Side-chain changes in a nanobody against a PIN domain protein

The target was a PIN domain-containing protein from Ligilactobacillus.

Target sequence: MAKVLVDTCVIVDILLNRQKFVDASYNAVSSLIRQGDTVYTTAKAMTDIFYIVHHSLHDNDKTKEVLLKLSKIYQILDTKKKDTLKAITSDVTDYEDAVMVETAISNEVDFILTRNIKDYRKAKIKIVSPADL

Starting nanobody, numbered sequentially along the chain: EVQLVESGGGLVQAGGSLRLSCAASGFDFSKSPMYWYRQAPGKQRVVVASIGGGGSTIYSNSVKGRFTISRDNAKNTVYLQMNSLKPEDTAVYYCAREKDKLDPGSLHWGQGTQVTVSS

The two are predicted to dock like this:
């Protein structure tokens, strides 16, 4: 049983049915769940997902319903002060990605599932793309 | 009324091959990930392979390199090519799909097809 942090881009691929990416992203997340793995998002990522989905739906209440359904699928990891501070000196260039990496490490996540492999190449945790799962 | 109908199972000697088929109806097949599960005697059902609507594939470690999942969206059919079969591959093989991408606990199941691999 693996603990897998699913990056916001993968979740949004599925939610918005992003044609280029949804095939691999949906298959990957569903397969992890079917094989008994635990899938995670973060508290910070939930706010990002709200912003992105709300921009598409233009309906606050419907967007909240989507987030409620996500909370039944994904366990939500706390984004802590120490994650945000460790991210400042991280080898991971993008600050928001670095925060996600630090949250994953502090919660003993086995790997991060993301399309953004290049952004995470310096991360001190295993990174897997949906296409390579 | 979703229907998933498996076929192609049988008895085969170790090292042999089989090809399973699953005919699907009652849903938008081309947009649905499809799964092959197996259930060995006395064990729980476990997923062995999955394929996305656009053809992305994922395999369990126990079958990687030996099994190939594929789909034909024009025929609403998913396949499992099983090569280099071992006695531990003996199981009932099931075709499955998720009912809803936001409710992963709900699956449609086929009836299953028996695969028996003799040593």
């Amino acid at each position: 049983m693996a603990k897998v942090l699913v990056d916001t881009c993968v979740i949004v691929d599925i939610l918005l049915n992003r044609q280029k990416f949804v095939d691999a992203s949906y298959n990957a997340v569903s397969s992890l769940i079917r094989q008994g793995d635990t899938v995670y998002t973060t508290a910070k990522a939930m706010t990002d997902i709200f912003y992105i989905v709300h921009h598409s739906l233009h309906d606050n209440d419907k967007t909240k319903e989507v987030l409620l359904k996500l909370s039944k699928i994904y366990q939500i990891l706390d984004t802590k002060k120490k994650d945000t501070l460790k991210a400042i000196t991280s080898d991971v260039t993008d600050y928001e990605d670095a925060v996600m990496v630090e949250t994953a490490i502090s919660n003993e996540v086995d790997f991060i599932l993301t399309r953004n492999i290049k952004d995470y190449r310096k991360a001190k945790i295993k990174i897997v793309s949906p296409a390579d799962l | 009324e979703v229907q998933l109908v498996e076929s192609g199972g049988g008895l085969v000697q170790a090292g042999g091959s089989l090809r399973l088929s699953c005919a699907a109806s009652g849903f938008d097949f081309s947009k649905s990930p499809m799964y092959w599960y197996r259930q060995a005697p006395g064990k729980q059902r476990v997923v062995v392979a999955s394929i996305g609507g656009g053809g992305s594939t994922i395999y369990s470690n126990s079958v990687k390199g030996r099994f190939t999942i594929s789909r034909d969206n024009a025929k609403n059919t998913v396949y499992l090519q099983m090569n280099s079969l071992k006695p531990e591959d003996t199981a009932v093989y099931y075709c499955a799909r998720e009912k809803d991408k936001l409710d992963p606990g709900s699956l449609h199941w086929g009836q299953g097809t028996q695969v028996t691999v003799s040593s």

All structures and shifts in binding described here came from computation, not measurement.

Trial 1. The first change was P33L, in the binder's CDR1 loop, where proline rested against target Y26. The calculation disfavored the variant relative to the start. It yielded no reliable placement on the target, so contacts could not explain why leucine did worse in this setting.

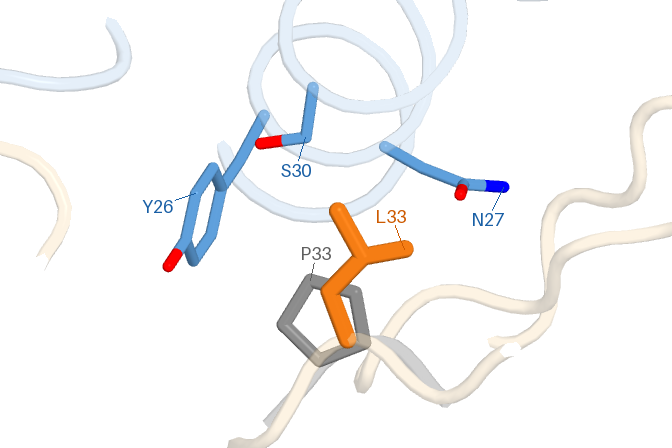
P33L overlaid on the earlier pose near target Y26, N27 and S30, with the old side chain gray, the new one orange and target residues blue. Each close-up shows one of several predicted models, with close polar atoms joined by dashes; only those that persist from model to model count as bonds in the text.

Trial 2. In CDR3, E98W replaced a glutamate that hydrogen-bonded to target Y26 and S30 and formed a salt bridge with target R34. This variant was expected to be a weaker binder than the start. Its position was uncertain, but tryptophan is bulky and uncharged, so losing the pairing with arginine was a plausible cost.

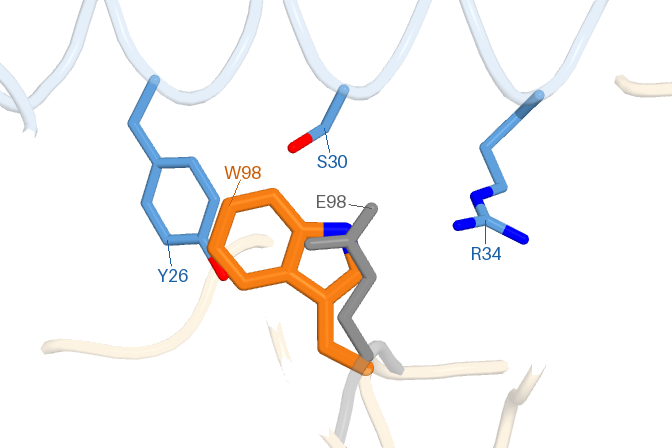
E98W overlaid on the earlier pose, with target Y26, S30 and R34.

Trial 3. S56R changed a CDR2 serine that touched target A24 and hydrogen-bonded to target D23 and N27 through both backbone and side chain. By the model, the result was less likely to bind. No dependable structure emerged, though a long arginine probably could not reproduce the short-range bonds of serine's hydroxyl.

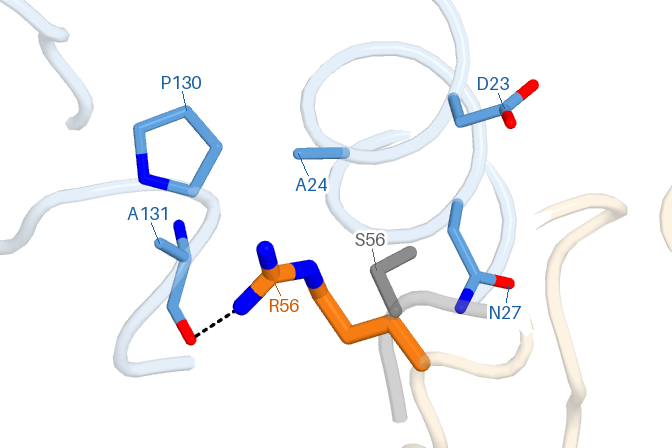
S56R beside target D23, A24 and N27.

Trial 4. Nearby, G54N added a side chain to a glycine whose backbone bonded to target D23. The change was disfavored by the calculation, and its contacts were unresolved. Asparagine may have crowded the turn or altered a backbone shape that suited glycine.

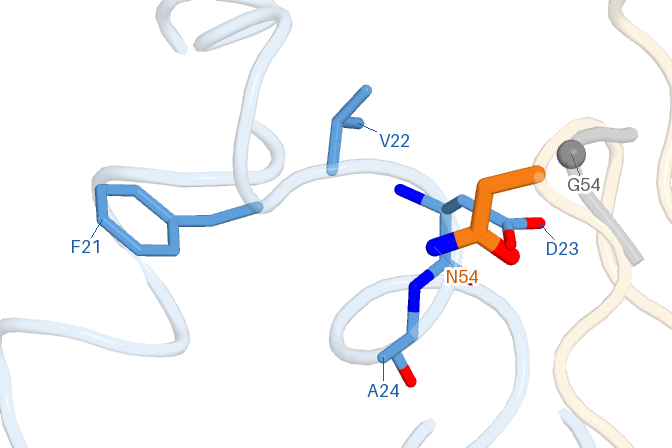
G54N overlaid on the earlier pose, with target F21 through A24.

Trial 5. G52N made the same substitution at a CDR2 glycine that only grazed target D23 and N27. The model rated this design less likely to bind and could not place it with confidence. A glycine with little contact may still matter because it leaves room for a close approach.

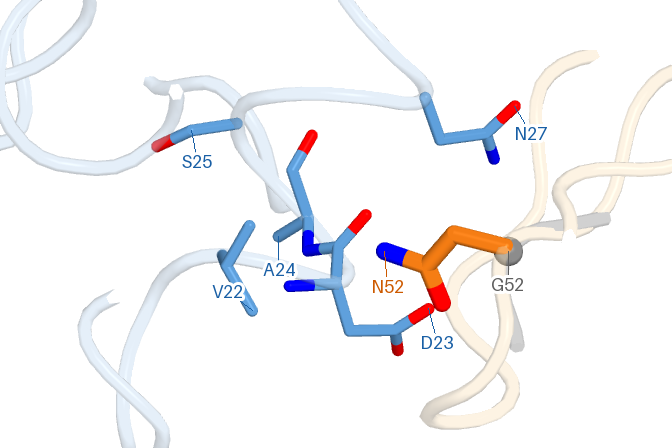
G52N overlaid on the earlier pose, near target D23 and N27.

Trial 6. I58R and L102E came together. Binder I58, in CDR2, lay against target N27, A28, S31 and L133, while binder L102, in CDR3, touched target K69. The pair was expected to make a weaker binder. Glutamate might in principle pair with that lysine, but no trustworthy pose was available to show it. Both changes traded hydrophobic surface for charge, and either could have been responsible.

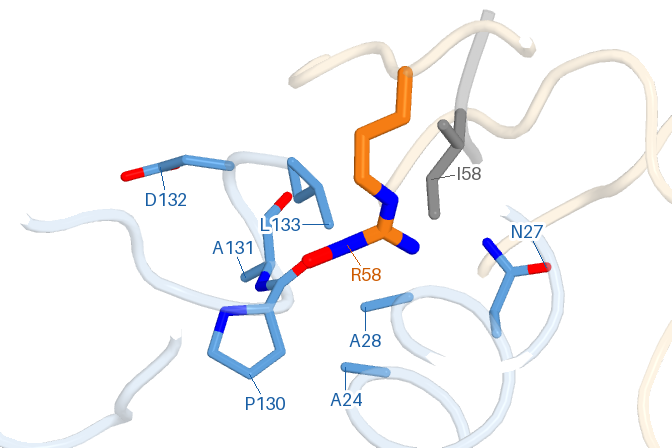
I58R among target A24, N27, A28 and L133.

Trial 7. I58A alone shortened the isoleucine that reached target N27, A28, S31 and L133. The calculation disfavored it. Although the new geometry was uncertain, a lone methyl group probably covered too little of that patch.

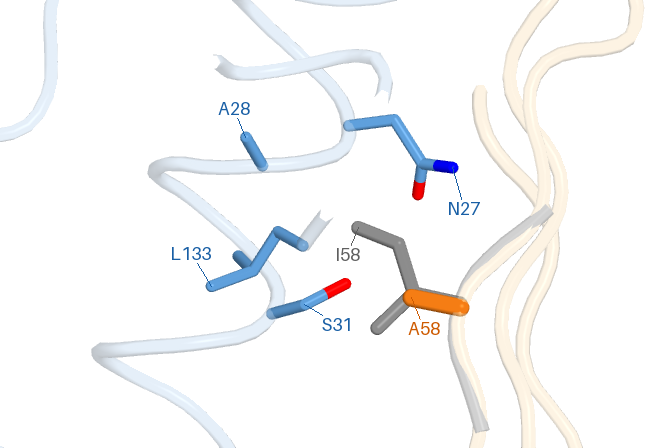
I58A overlaid on the earlier pose, with target N27, A28, S31 and L133.

Trial 8. S50T added a methyl group to the CDR2 serine that hydrogen-bonded to target N27 and S31. The variant came out less likely to bind, by the model, with no settled pose. Threonine retains a hydroxyl, so the result suggested tight limits on space or on that group's orientation.

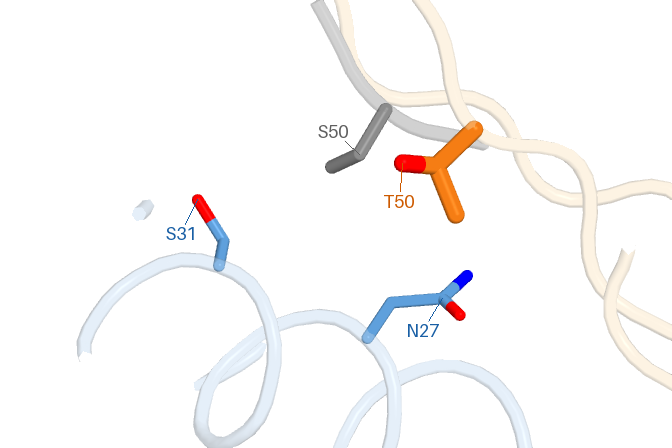
S50T with target N27 and S31.

Trial 9. S50Y and S56F put aromatic rings in place of both serines, which between them bonded to target D23, N27 and S31. A weaker binder was expected, and the start remained the running best. The new contacts could not be assigned. Either ring may have disrupted the close polar fit of CDR2.

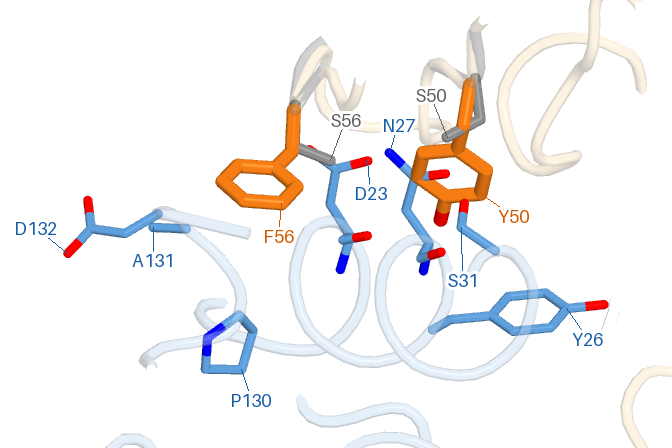
S50Y and S56F overlaid on the earlier pose, near target D23, Y26, N27 and S31.

Trial 10. I58F was combined with P104Y. Binder I58 touched target N27, A28, S31 and L133; binder P104, in CDR3, sat against target I33 and I73 and bonded through its backbone to target R34. The calculation strongly favored this pair, which became the running best. F58 met target S31, Q35 and L133. Y104 spread across target Y26, V29, S30, I33 and I73, with a backbone bond to Y26, while binder G105 now made a backbone bond to target R34. Binder Y37 lost its contact with that arginine, and binder S56 lost its side-chain bonds to target D23 and N27. The rings probably covered the partly hydrophobic surface more fully, but their separate contributions were unknown.

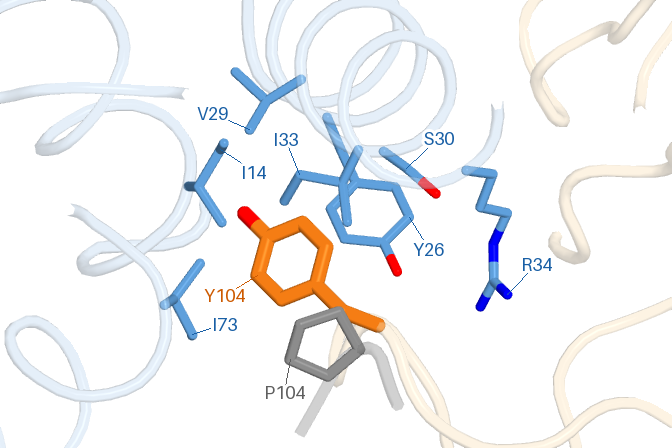
P104Y among target Y26, V29, S30, I33, R34 and I73.

Trial 11. P33L was tried again, now alongside F58 and Y104, replacing the proline that rested on target Y26. This time the design was expected to be a stronger binder than the running best, and L33 was carried forward. Leucine touched target N27 as well as Y26. Binder S56 regained side-chain bonds to target D23 and N27, while binder E98 lost contact with target Y26 and its packing on R34, keeping the salt bridge. The contrast with trial 1 suggested that the intervening changes had adjusted the fit enough to accommodate leucine. A substitution's value can depend on the rest of the interface.

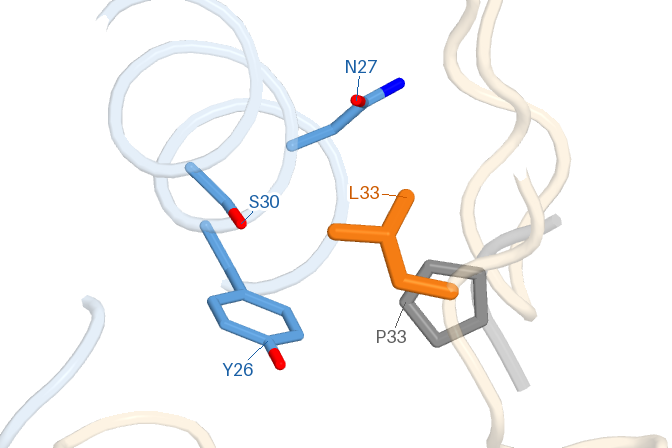
P33L with target Y26, N27 and S30.

Trial 12. S56R was paired with G105Y. The serine was bonded to target D23 and N27, and the glycine's backbone to target R34. By the model, this variant was far less likely to bind than the running best, and it had no reliable pose. Arginine had already been disfavored alone in trial 3, making it a reasonable suspect, although tyrosine could also have disturbed CDR3.

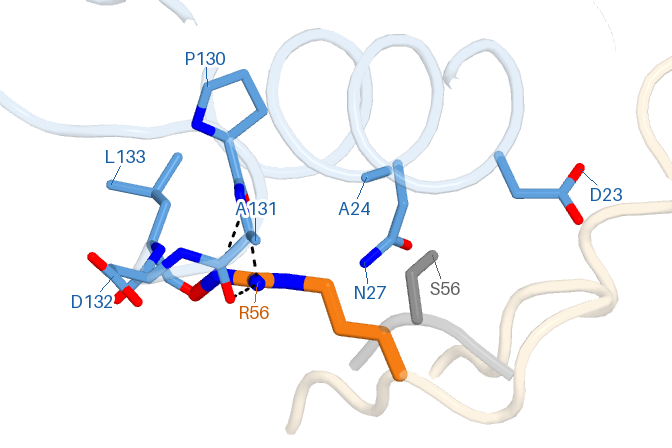
S56R near target D23, A24, N27 and L133.

Trial 13. S50K put lysine where serine bonded to target N27 and S31. The expected result was a much weaker binder, whose contacts remained undetermined. Together with the threonine and tyrosine variants, it suggested that this site had little room for anything larger than serine.

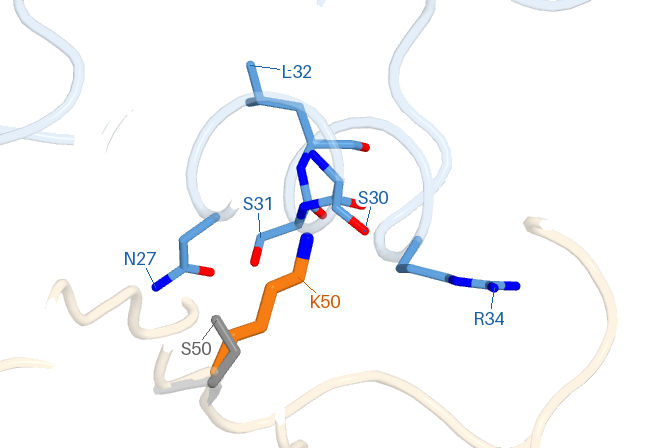
S50K overlaid on the earlier pose, near target N27, S30, S31 and R34.

Trial 14. E98I replaced the glutamate that now hydrogen-bonded to target S30 and paired with target R34. The calculation heavily disfavored it. Isoleucine made neither interaction, resting on target Y26 instead, and the binder shifted. Binder Y35 left target R34 and bonded to N27, binder L33 moved from target N27 to D23, binder V47 lost target Q35, and binder K31 reached target Q19. As with tryptophan, hydrophobic bulk seemed a poor substitute for the charge pair, which may have helped hold the binder in register.

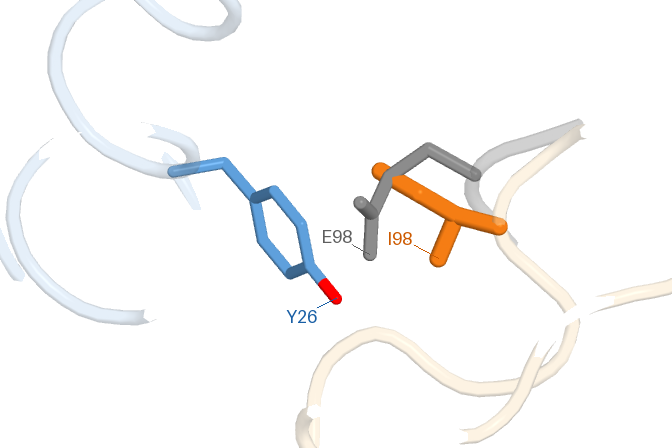
E98I with target Y26, the old binder overlaid on the new pose.

Trial 15. G53A added a methyl group to a CDR2 glycine whose backbone bonded to target D23. The model judged the variant more likely to bind, and it became the running best. Alanine kept the same bond and added no contact, so its contacts did not explain the gain. It may have made the loop less flexible.

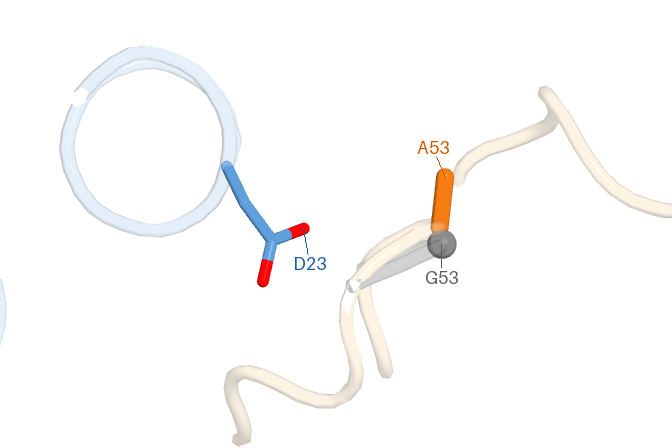
G53A with target D23.

The best design overall carried P33L, G53A, I58F and P104Y, and was expected to be a much stronger binder than the start.

Final sequence: EVQLVESGGGLVQAGGSLRLSCAASGFDFSKSLMYWYRQAPGKQRVVVASIGAGGSTFYSNSVKGRFTISRDNAKNTVYLQMNSLKPEDTAVYYCAREKDKLDYGSLHWGQGTQVTVSS

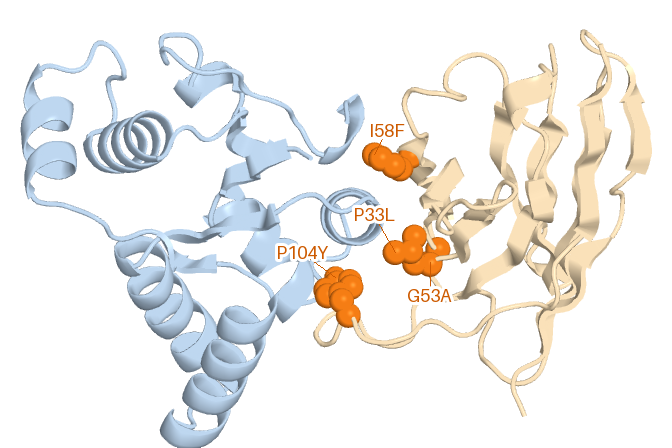
The whole final complex, with the target pale blue, the binder pale orange and side chains that differ from the start as orange spheres.

Against target D23, N27 and S31, the predictions favored a compact, polar CDR2. That meant serines at binder positions 50 and 56, glycine at 52, and small residues at 53 to 55 presenting their backbone to target D23, with alanine preferred at 53. They also favored glutamate at binder position 98 opposite target R34, an arginine further held by binder Y35, L107 and the backbone of G105.

Larger side chains were favored around these polar contacts. Binder F58 lay against target S31, Q35 and L133, and binder Y104 ended up against target I33, R34 and I73 with a hydrogen bond to S30; these rings were tested only as a pair. Leucine at binder position 33, against target Y26 and N27, was favored only once they were present. The predictions argued against enlarging binder S50 or S56, putting asparagine at 52 or 54, trimming 58 to alanine, or exchanging the charge at 98 for hydrophobic bulk.